# Molecular recognition of a Chitinophagaceae RNA polymerase protein by a helical minibinder

A binder for this site must cover aromatic and aliphatic side chains while accommodating the glutamates, arginines and lysines scattered among them. Burying nonpolar surface is generally favorable, but burying a charge without a partner is costly. The target is an RNA polymerase protein from Chitinophagaceae, possibly a single domain, and the binder has 78 residues.

Target: MDILLHIKESNEHAFEQAFRQWHEKVYAYHFAKTRDESFAEECTQLTFIKLWESRHLLNADLPLEVQLFRIAKTTLIDQLRARLRDNRRLQVIRNLSGQSQEQPQYEPDCSRRIAFALDSLPPTRKKVFMLNRVHGLTYKQIGEELSISDRTVEKHISLALKQLKKILNLVF

Starting binder: MIFARILMLFAAKYVVKNSPAAPEVEKLLSGLGKAMKKLEDGDDDDDDAILMIMIYAYEFRKMMRKARRRLRRRRRRR

Predicted starting complex, target first:
């Protein structure tokens, strides 16, 4: 059974088979090149997304794994270029704020910006936001756990959304 | 939006077999699905939906990293 031909035909099951068979080796490729678990995981996900998006362009005469690792290589290069551009942008922002911090961690651009935005929230506001939006607790449950009113919980969430959008909109 | 949809497909099919993490993954996938539906409906706060898609995808990547570490430890026993 030629899994590549089924992928070209948009068979999601065949694509899942390819993911199960190759995702660990693709991750190992990215990790060996970057030594950064977070960056390698993002590159791995993007590699398979690109495989799916370009599935109609796969060459039936070449083994799937050859084409998959070609996509992995170009994905890695593209993500390294994107990281370099964002490090320059973050460096400019930090210079304007008076911070003289050396950088560079191999973190994906989007992940680094999201982590920075979340860490910029006051600790209680971050906790309330994560409990509600990620862990699914209601305002009442959070208020009981943190000994604050439902109104205060609502305010934390409203302010968190405004602050996160402001920080991330600067980059979009 | 295609990125988030593909991520949901992989997470649902891949992580369900790794049952210790399944409840956490299901919560993230549920939130991601709701945010994607709001964005596809084109209703109102597209910025809120985009923000939550980014956050859910970020949290999902963290969980996949932990799951891969767990799989590597199991293989070392052999």
């Amino acid at each position: 059974m030629d899994i590549l031909l089924h992928i070209k035909e948009s068979n999601e099951h065949a694509f899942e088979q390819a993911f199960r068979q190759w995702h660990e080796k693709v991750y190992a490729y990215h990790f060996a090149k970057t030594r950064d678990e977070s960056f390698a995981e993002e590159c791995t996900q993007l590699t398979f997304i690109k495989l799916w998006e370009s599935r109609h362009l796969l060459n039936a005469d070449l083994p799937l794994e050859v084409q998959l690792f070609r996509i992995a290589k170009t994905t890695l290069i593209d993500q390294l270029r994107a990281r370099l551009r964002d490090n320059r942008r973050l460096q400019v922002i930090r210079n304007l704020s008076g911070q003289s911090q050396e950088q560079p961690q191999y973190e994906p651009d989007c992940s680094r910006r999201i982590a920075f935005a979340l860490d910029s929230l006051p600790p209680t506001r971050k906790k309330v936001f994560m409990l509600n939006r990620v862990h699914g607790l209601t305002y009442k449950q959070i208020g009981e756990e943190l000994s604050i009113s439902d109104r205060t919980v609502e305010k934390h969430i409203s302010l968190a959304l405004k602050q996160l959008k402001k920080i991330l909109n600067l980059v979009f | 939006m295609i990125f988030a949809r593909i991520l949901m497909l992989f997470a649902a099919k891949y992580v369900v077999k790794n049952s210790p993490a399944a409840p956490e993954v299901e919560k993230l996938l549920s939130g991601l699905g709701k945010a994607m539906k709001k964005l596809e409906d084109g209703d109102d706060d597209d910025d809120d939906a985009i923000l939550m898609i980014m956050i859910y995808a970020y949290e999902f990547r963290k969980m996949m990293r932990k799951a891969r570490r767990r799989l590597r430890r199991r293989r070392r026993r052999r």

All structures here are computed, and every effect on binding is a judgment drawn from a model's rating of the interface, with nothing measured. Each design carries mutations in the binder and is compared with the parent, the best design up to that point.

1. D48W, M54H, Y56Q and R68H together are predicted to diminish binding. In the parent, Asp48 and Arg68 form salt bridges with target Lys165 and Glu41, Met54 lies against target Ile114, and Tyr56 hydrogen-bonds to the backbone of target Arg133. The replacements give up charge pairing and nonpolar surface, but the model cannot place the mutant reliably, and no single cause emerges.

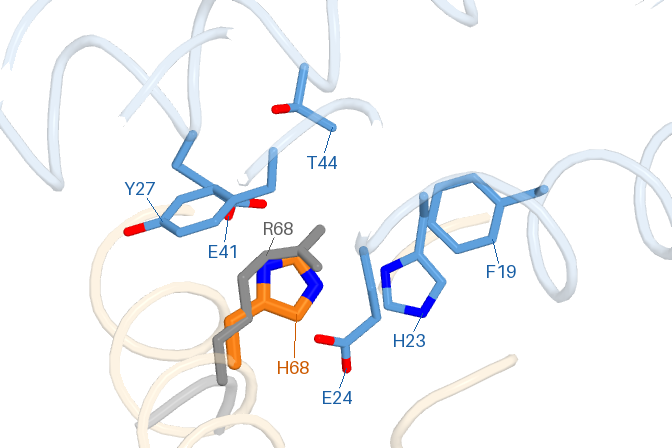
R68H, overlaid on the parent's pose near target His23, Tyr27 and Glu41, with the old side chain gray, the new one orange and target residues blue. In every panel, a dashed line is a polar contact in that particular model; only those that persist from model to model count as bonds in the text.

2. The design with L51F, R68Y and R72N is disfavored by the calculation and has no dependable pose. The parent's Leu51 nestles among target Leu161, Leu164 and Lys165, where a rigid ring may fit poorly. The other mutations remove the charges that pair with target Glu41 and Glu37.

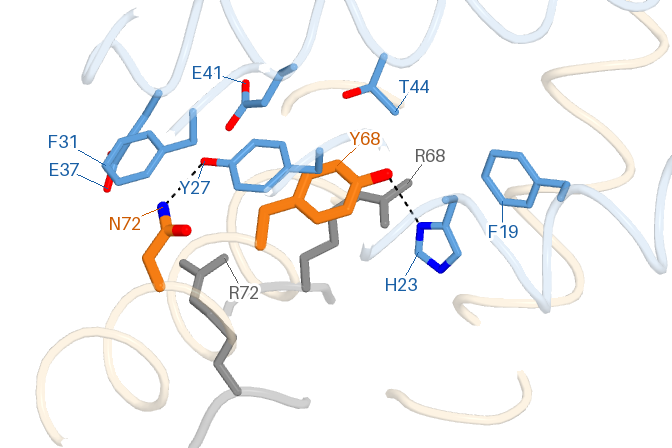
R68Y and R72N near target His23, Tyr27, Glu37 and Glu41.

3. With L7I, F10R, V15F and R68Y, the design is more likely to bind, by the model, and becomes the parent. Binder residue 7 moves from target Gln45 to Glu12, Phe15, Glu16 and Trp52. Arg10 trades the old phenylalanine's aromatic contacts for salt bridges with target Glu12 and Glu16, while the binder's new Phe15 reaches target His23 and Glu24. Tyr68 retains the hydrogen bond to target His23 and lies against Tyr27. The first helix appears to reseat with better charge matching, although the mutations share the credit.

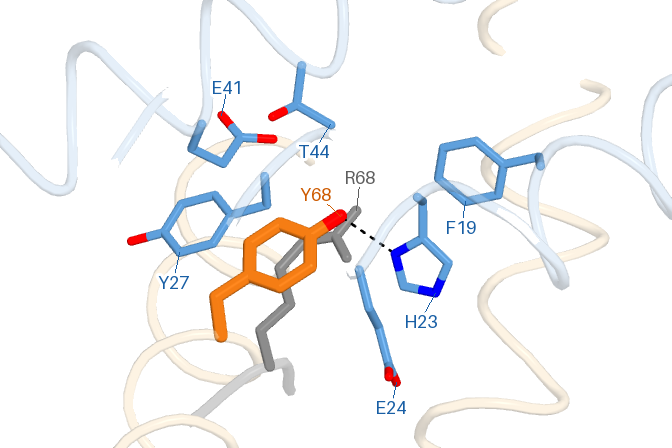
R68Y among target His23, Glu24, Tyr27 and Glu41.

4. The combination of D48N, R72A, R75Y and R76Q is less likely to bind, by the model. Asn48 holds target Lys165 by a hydrogen bond in place of a salt bridge, and Ala72 still touches target Glu37 but cannot pair with its charge. Tyr75 and Gln76 gain contact with target Phe31. That added surface may not repay the weaker electrostatics and the loss of binder Met8's contacts with target Phe15 and Phe48.

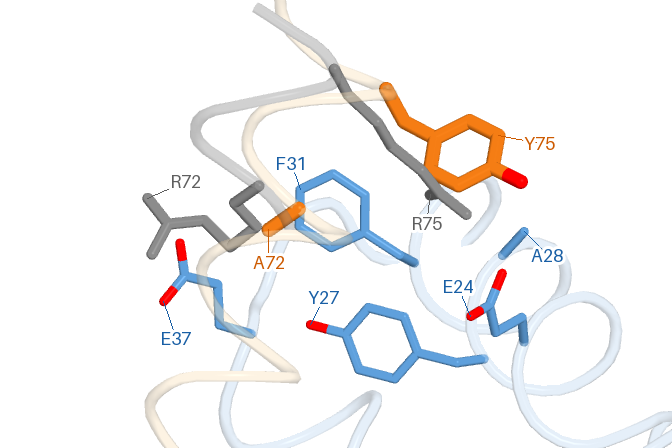
R72A and R75Y near target Ala28, Phe31 and Glu37, with the old binder overlaid on the new pose.

5. K27R, L28V and M54P are disfavored as a set. Arg27 adds a hydrogen bond to the backbone of target His135, and Val28 only grazes target Val134. Pro54 keeps Met54's contact with target Ile114 but loses Leu168 and Leu170. Since proline also interrupts helical hydrogen bonding, it is the likeliest liability.

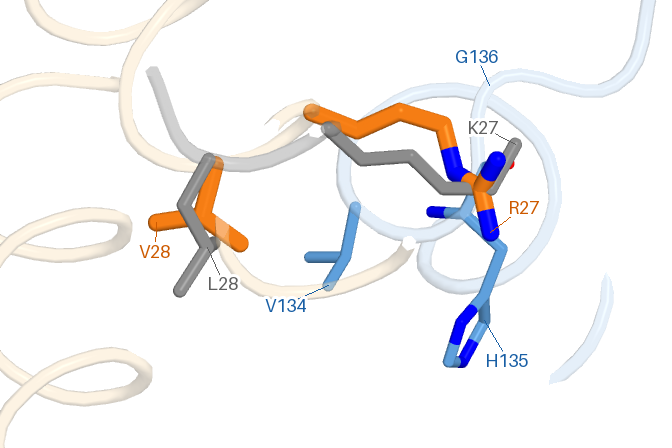
K27R and L28V beside target Val134, His135 and Gly136.

6. Introducing A4R, M8Q and F60L is predicted to diminish binding, and the pose becomes uncertain. The parent's Ala4 sits against target Ile49 and Trp52, and its Met8 against target Phe15, Phe19, Phe48 and Ile49. A bulky cation and a polar amide seem ill suited to this hydrophobic patch. F60L also alters a contact with target Gln45.

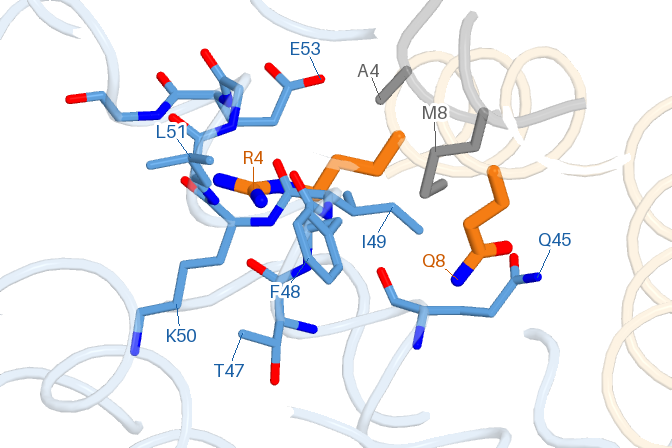
M8Q and A4R, overlaid on the parent's pose near target Phe48, Ile49 and Trp52.

7. The calculation strongly disfavors M52Q, F60I and R61F, finding no reliable placement. In the parent, Met52 covers target Phe129 and Arg133, and Phe60 touches target Gln45. Arg61 lies among target Glu41, Glu42 and Gln45 and hydrogen-bonds to Ser111. Phenylalanine offers that acidic site neither a charge nor a donor, which may explain part of the loss.

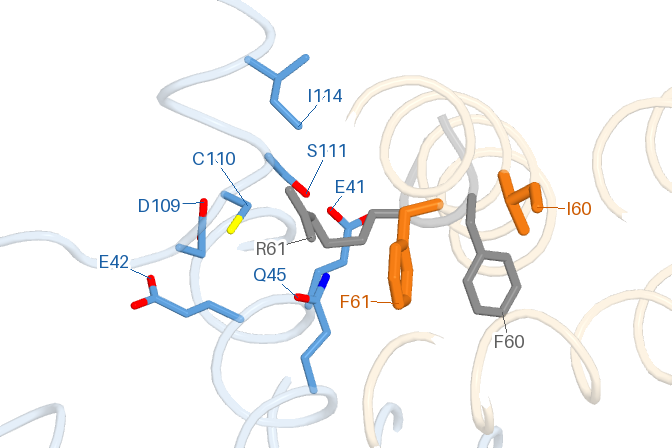
R61F and F60I near target Glu41, Glu42, Gln45 and Ser111.

8. I7V, Y58L and Y68Q make the design much less likely to bind, by the model, with no settled pose. Each shrinks a side chain at the interface. The parent's Ile7 meets target Phe15 and Trp52, Tyr58 spans target Ser111, Ile114, Ala115 and Leu118, and Tyr68 meets target His23 and Tyr27. Lost surface complementarity is a plausible cause, though it cannot be assigned to one position.

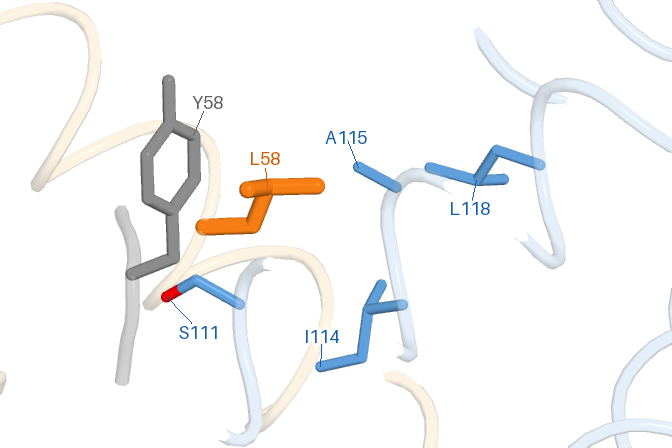
Y58L against target Ser111, Ile114, Ala115 and Leu118.

9. Together, M8L, A11D, D48Q and R69Y are predicted to diminish binding sharply, leaving the pose unresolved. Asp11 would put a carboxylate where alanine touches target Glu16 and Phe19, and branched Leu8 may follow the aromatic patch less well than flexible methionine. The other mutations remove the charges paired with target Lys165 and Glu37.

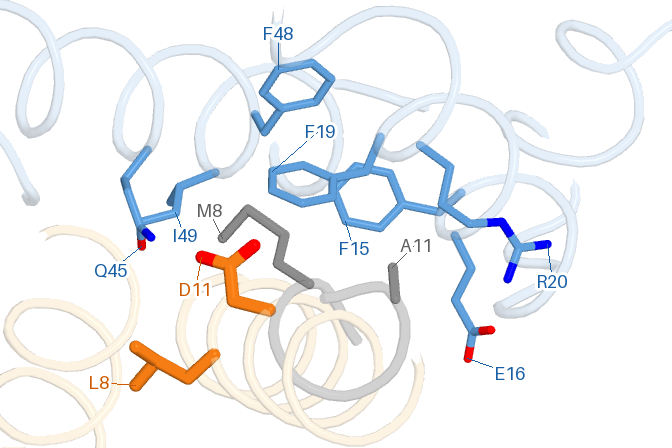
M8L and A11D, overlaid on the parent's pose near target Phe15, Glu16, Phe19 and Phe48.

10. The design bearing F3A, E24L and R75E is favored by the calculation and is carried forward. Binder Leu24 gains a nonpolar contact with target Val134, where glutamate had no consistent partner. Ala3 only brushes target Trp52, as phenylalanine did, and Glu75 gives up a marginal contact with target Glu24. The leucine is the visible gain, but its effect is not isolated.

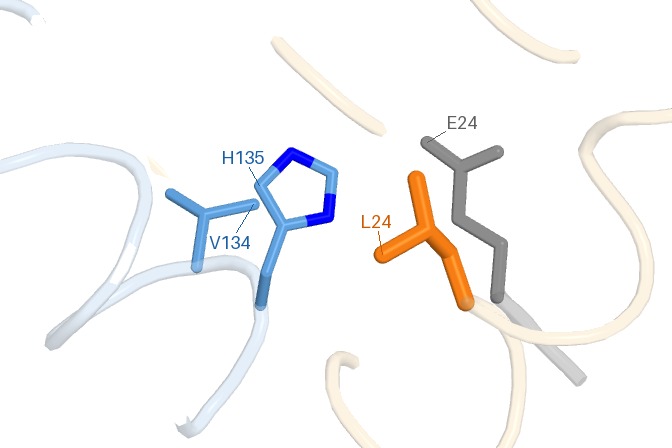
E24L beside target Val134 and His135.

11. With A11K, L24R, R69M and R72A, predicted binding is greatly diminished and the model cannot settle on a complex. Long cations replace Ala11, which sits close against target Glu16 and Phe19, and Leu24, which touches target Val134. Both arginines that pair with target Glu37 also disappear. Crowding and lost charge pairing could each contribute.

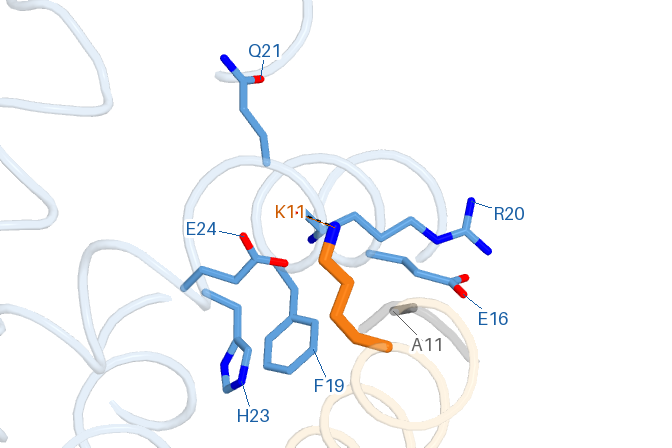
A11K near target Glu16, Phe19 and Arg20.

12. A4R, I6R and L51V are strongly disfavored by the calculation. The binder shifts, and Arg4 keeps neither of alanine's contacts with target Ile49 and Trp52. Residue 6 remains without a regular partner, while Ile7 loses target Glu12 and Phe15. The shorter Val51 retains target Leu164 and Lys165 but misses Leu161 and Leu170. Both hydrophobic patches thus appear less well covered.

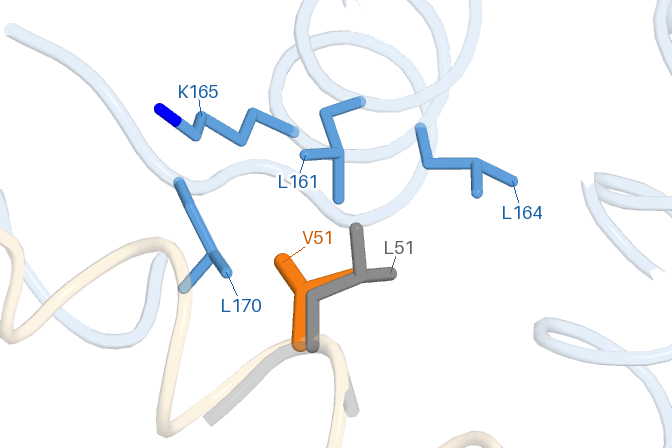
L51V near target Leu161, Leu164, Lys165 and Leu170, with the old binder overlaid on the new pose.

13. R5L, Y68Q and R72I are predicted to boost binding, and this design becomes the parent. Leu5 touches target Gln45 as well as Ile49, and Ala57 gains a backbone hydrogen bond to target Gln45. Gln68 preserves the hydrogen bond to target His23 and the contact with Tyr27. Ile72 has no persistent partner, so the old salt bridge from this position to target Glu37 is dispensable here. Closer packing around Gln45 may underlie the gain.

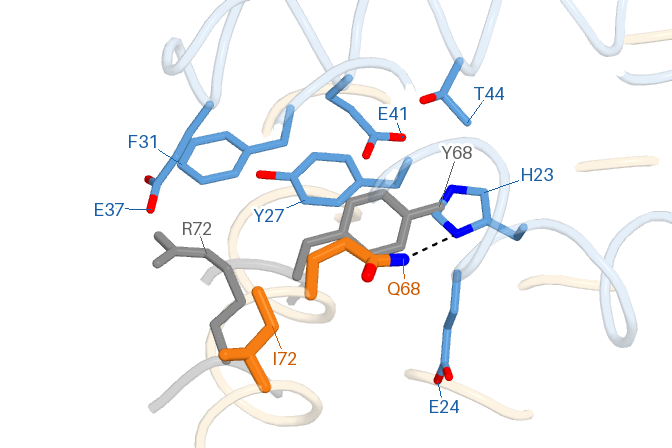
Y68Q and R72I near target His23, Tyr27, Phe31 and Glu37.

14. A design with R10M, K27R and Y58I is far less likely to bind, by the model, and its position is undetermined. Methionine cannot reproduce Arg10's salt bridges with target Glu12 and Glu16, whereas K27R conserves the charge beside target His135. Isoleucine, like leucine in design 8, may be too short to cover the target surface from Ser111 to Leu118.

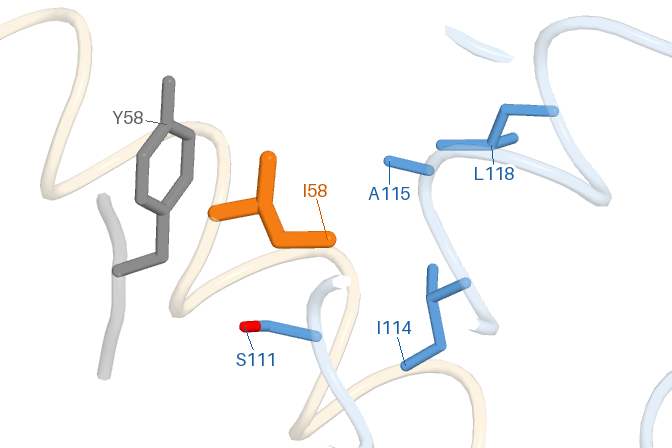
Y58I against target Ser111, Ile114, Ala115 and Leu118.

15. The calculation heavily disfavors L5T, M54V and R61F, and yields no trustworthy pose. Threonine and valine have less reach and lower helix propensity than Leu5, which contacts target Ile49, and Met54, which contacts target Ile114 and Leu170. Phe61 cannot make arginine's hydrogen bonds to target Gln45 and Ser111, and its presence in design 7 as well adds to the suspicion.

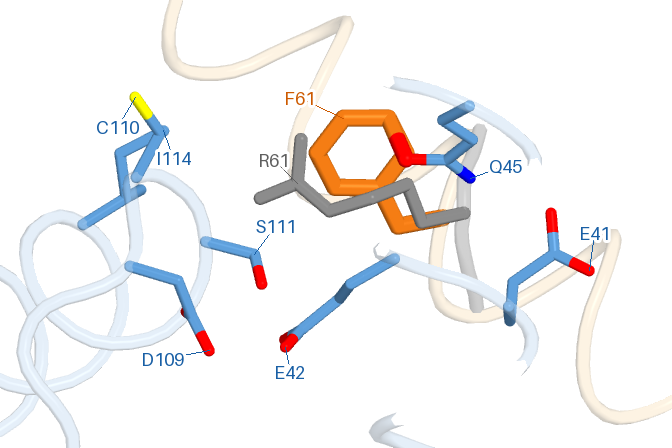
R61F among target Glu41, Glu42, Gln45 and Ser111.

16. L28I, D47E and A57E are predicted to diminish binding substantially. Residue 28 stays off the interface, and residue 47 moves from target Lys165 and Phe172 to the nonpolar Leu170 and Val171. Glu57 merely skims target Gln45 and Ile49, without alanine's backbone hydrogen bond. Binder Leu5 also loses target Gln45, and Arg61 loses target Glu41, suggesting that the larger residue 57 disturbs a close fit.

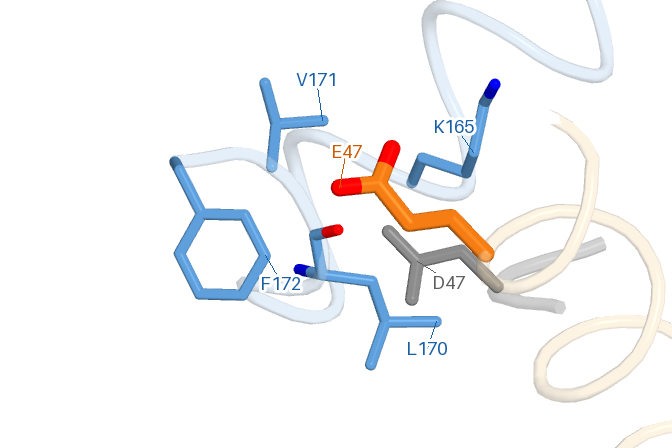
D47E near target Lys165, Leu170, Val171 and Phe172.

17. Q68Y alone is predicted to boost binding, and is kept. Tyrosine maintains the hydrogen bond to target His23 and the contact with Tyr27, and extends to target Glu24. Nearby, binder Arg65 gains a salt bridge with target Glu41, and Ile72 meets target Tyr27. The ring probably fills this site better while still supplying a polar group. This single change suggests that design 13 gained through its other mutations.

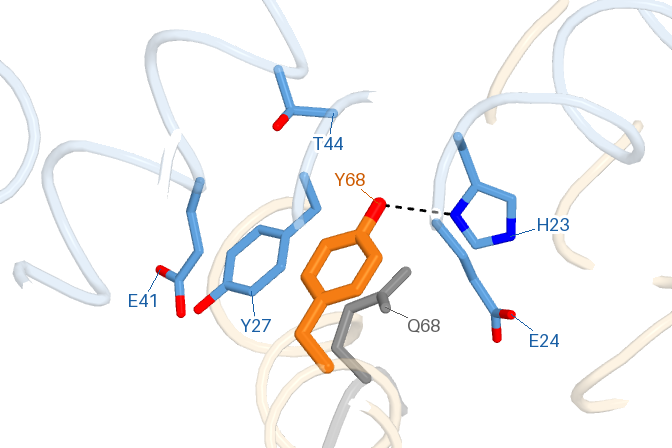
Q68Y among target His23, Glu24 and Tyr27.

Design 17 is the best overall, with a confidently modelled interface and far better predicted binding than the starting binder.

Final binder: MIAALIIMLRAAKYFVKNSPAAPLVEKLLSGLGKAMKKLEDGDDDDDDAILMIMIYAYEFRKMMRKAYRRLIRRERRR

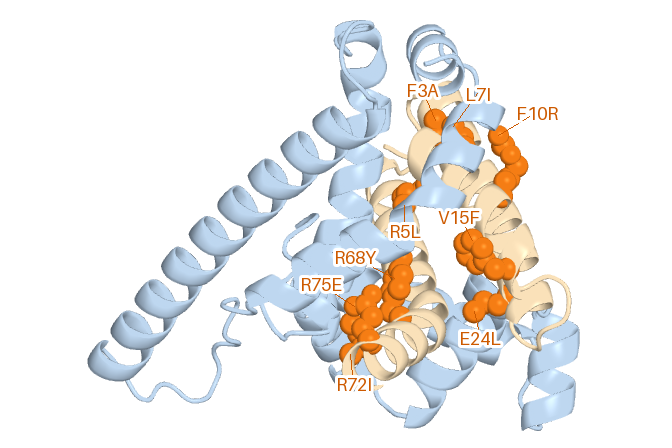
The final complex, with the target pale blue, the binder pale orange and side chains that differ from the start shown as orange spheres.

The predictions favor nonpolar coverage of two target patches. The binder's first helix presents Leu5, Ile7 and Met8 to the patch formed by target Phe15, Phe19, Phe48, Ile49 and Trp52, with small alanines at positions 4 and 11. Its third helix presents Leu51, Met52, Met54 and the broad ring of Tyr58 to the patch that includes target Ile114, Leu118, Phe129, Leu161 and Leu164.

Around these patches, the calculation favors matched polar groups. Binder Arg10 pairs with target Glu12 and Glu16, Asp48 with target Lys165, and Arg69 with target Glu37, while Arg61 donates hydrogen bonds to target Gln45 and Ser111. At binder position 68, beside target His23 and Tyr27, tyrosine is preferred to glutamine, the only preference established by a lone mutation.

The remaining cautions are inferred from grouped mutations. The predictions argue against larger, charged residues at binder positions 4, 11 and 57, aliphatic replacements for Tyr58, phenylalanine at 61, proline within the third helix, and reshaping the side chains at 8, 51 and 54.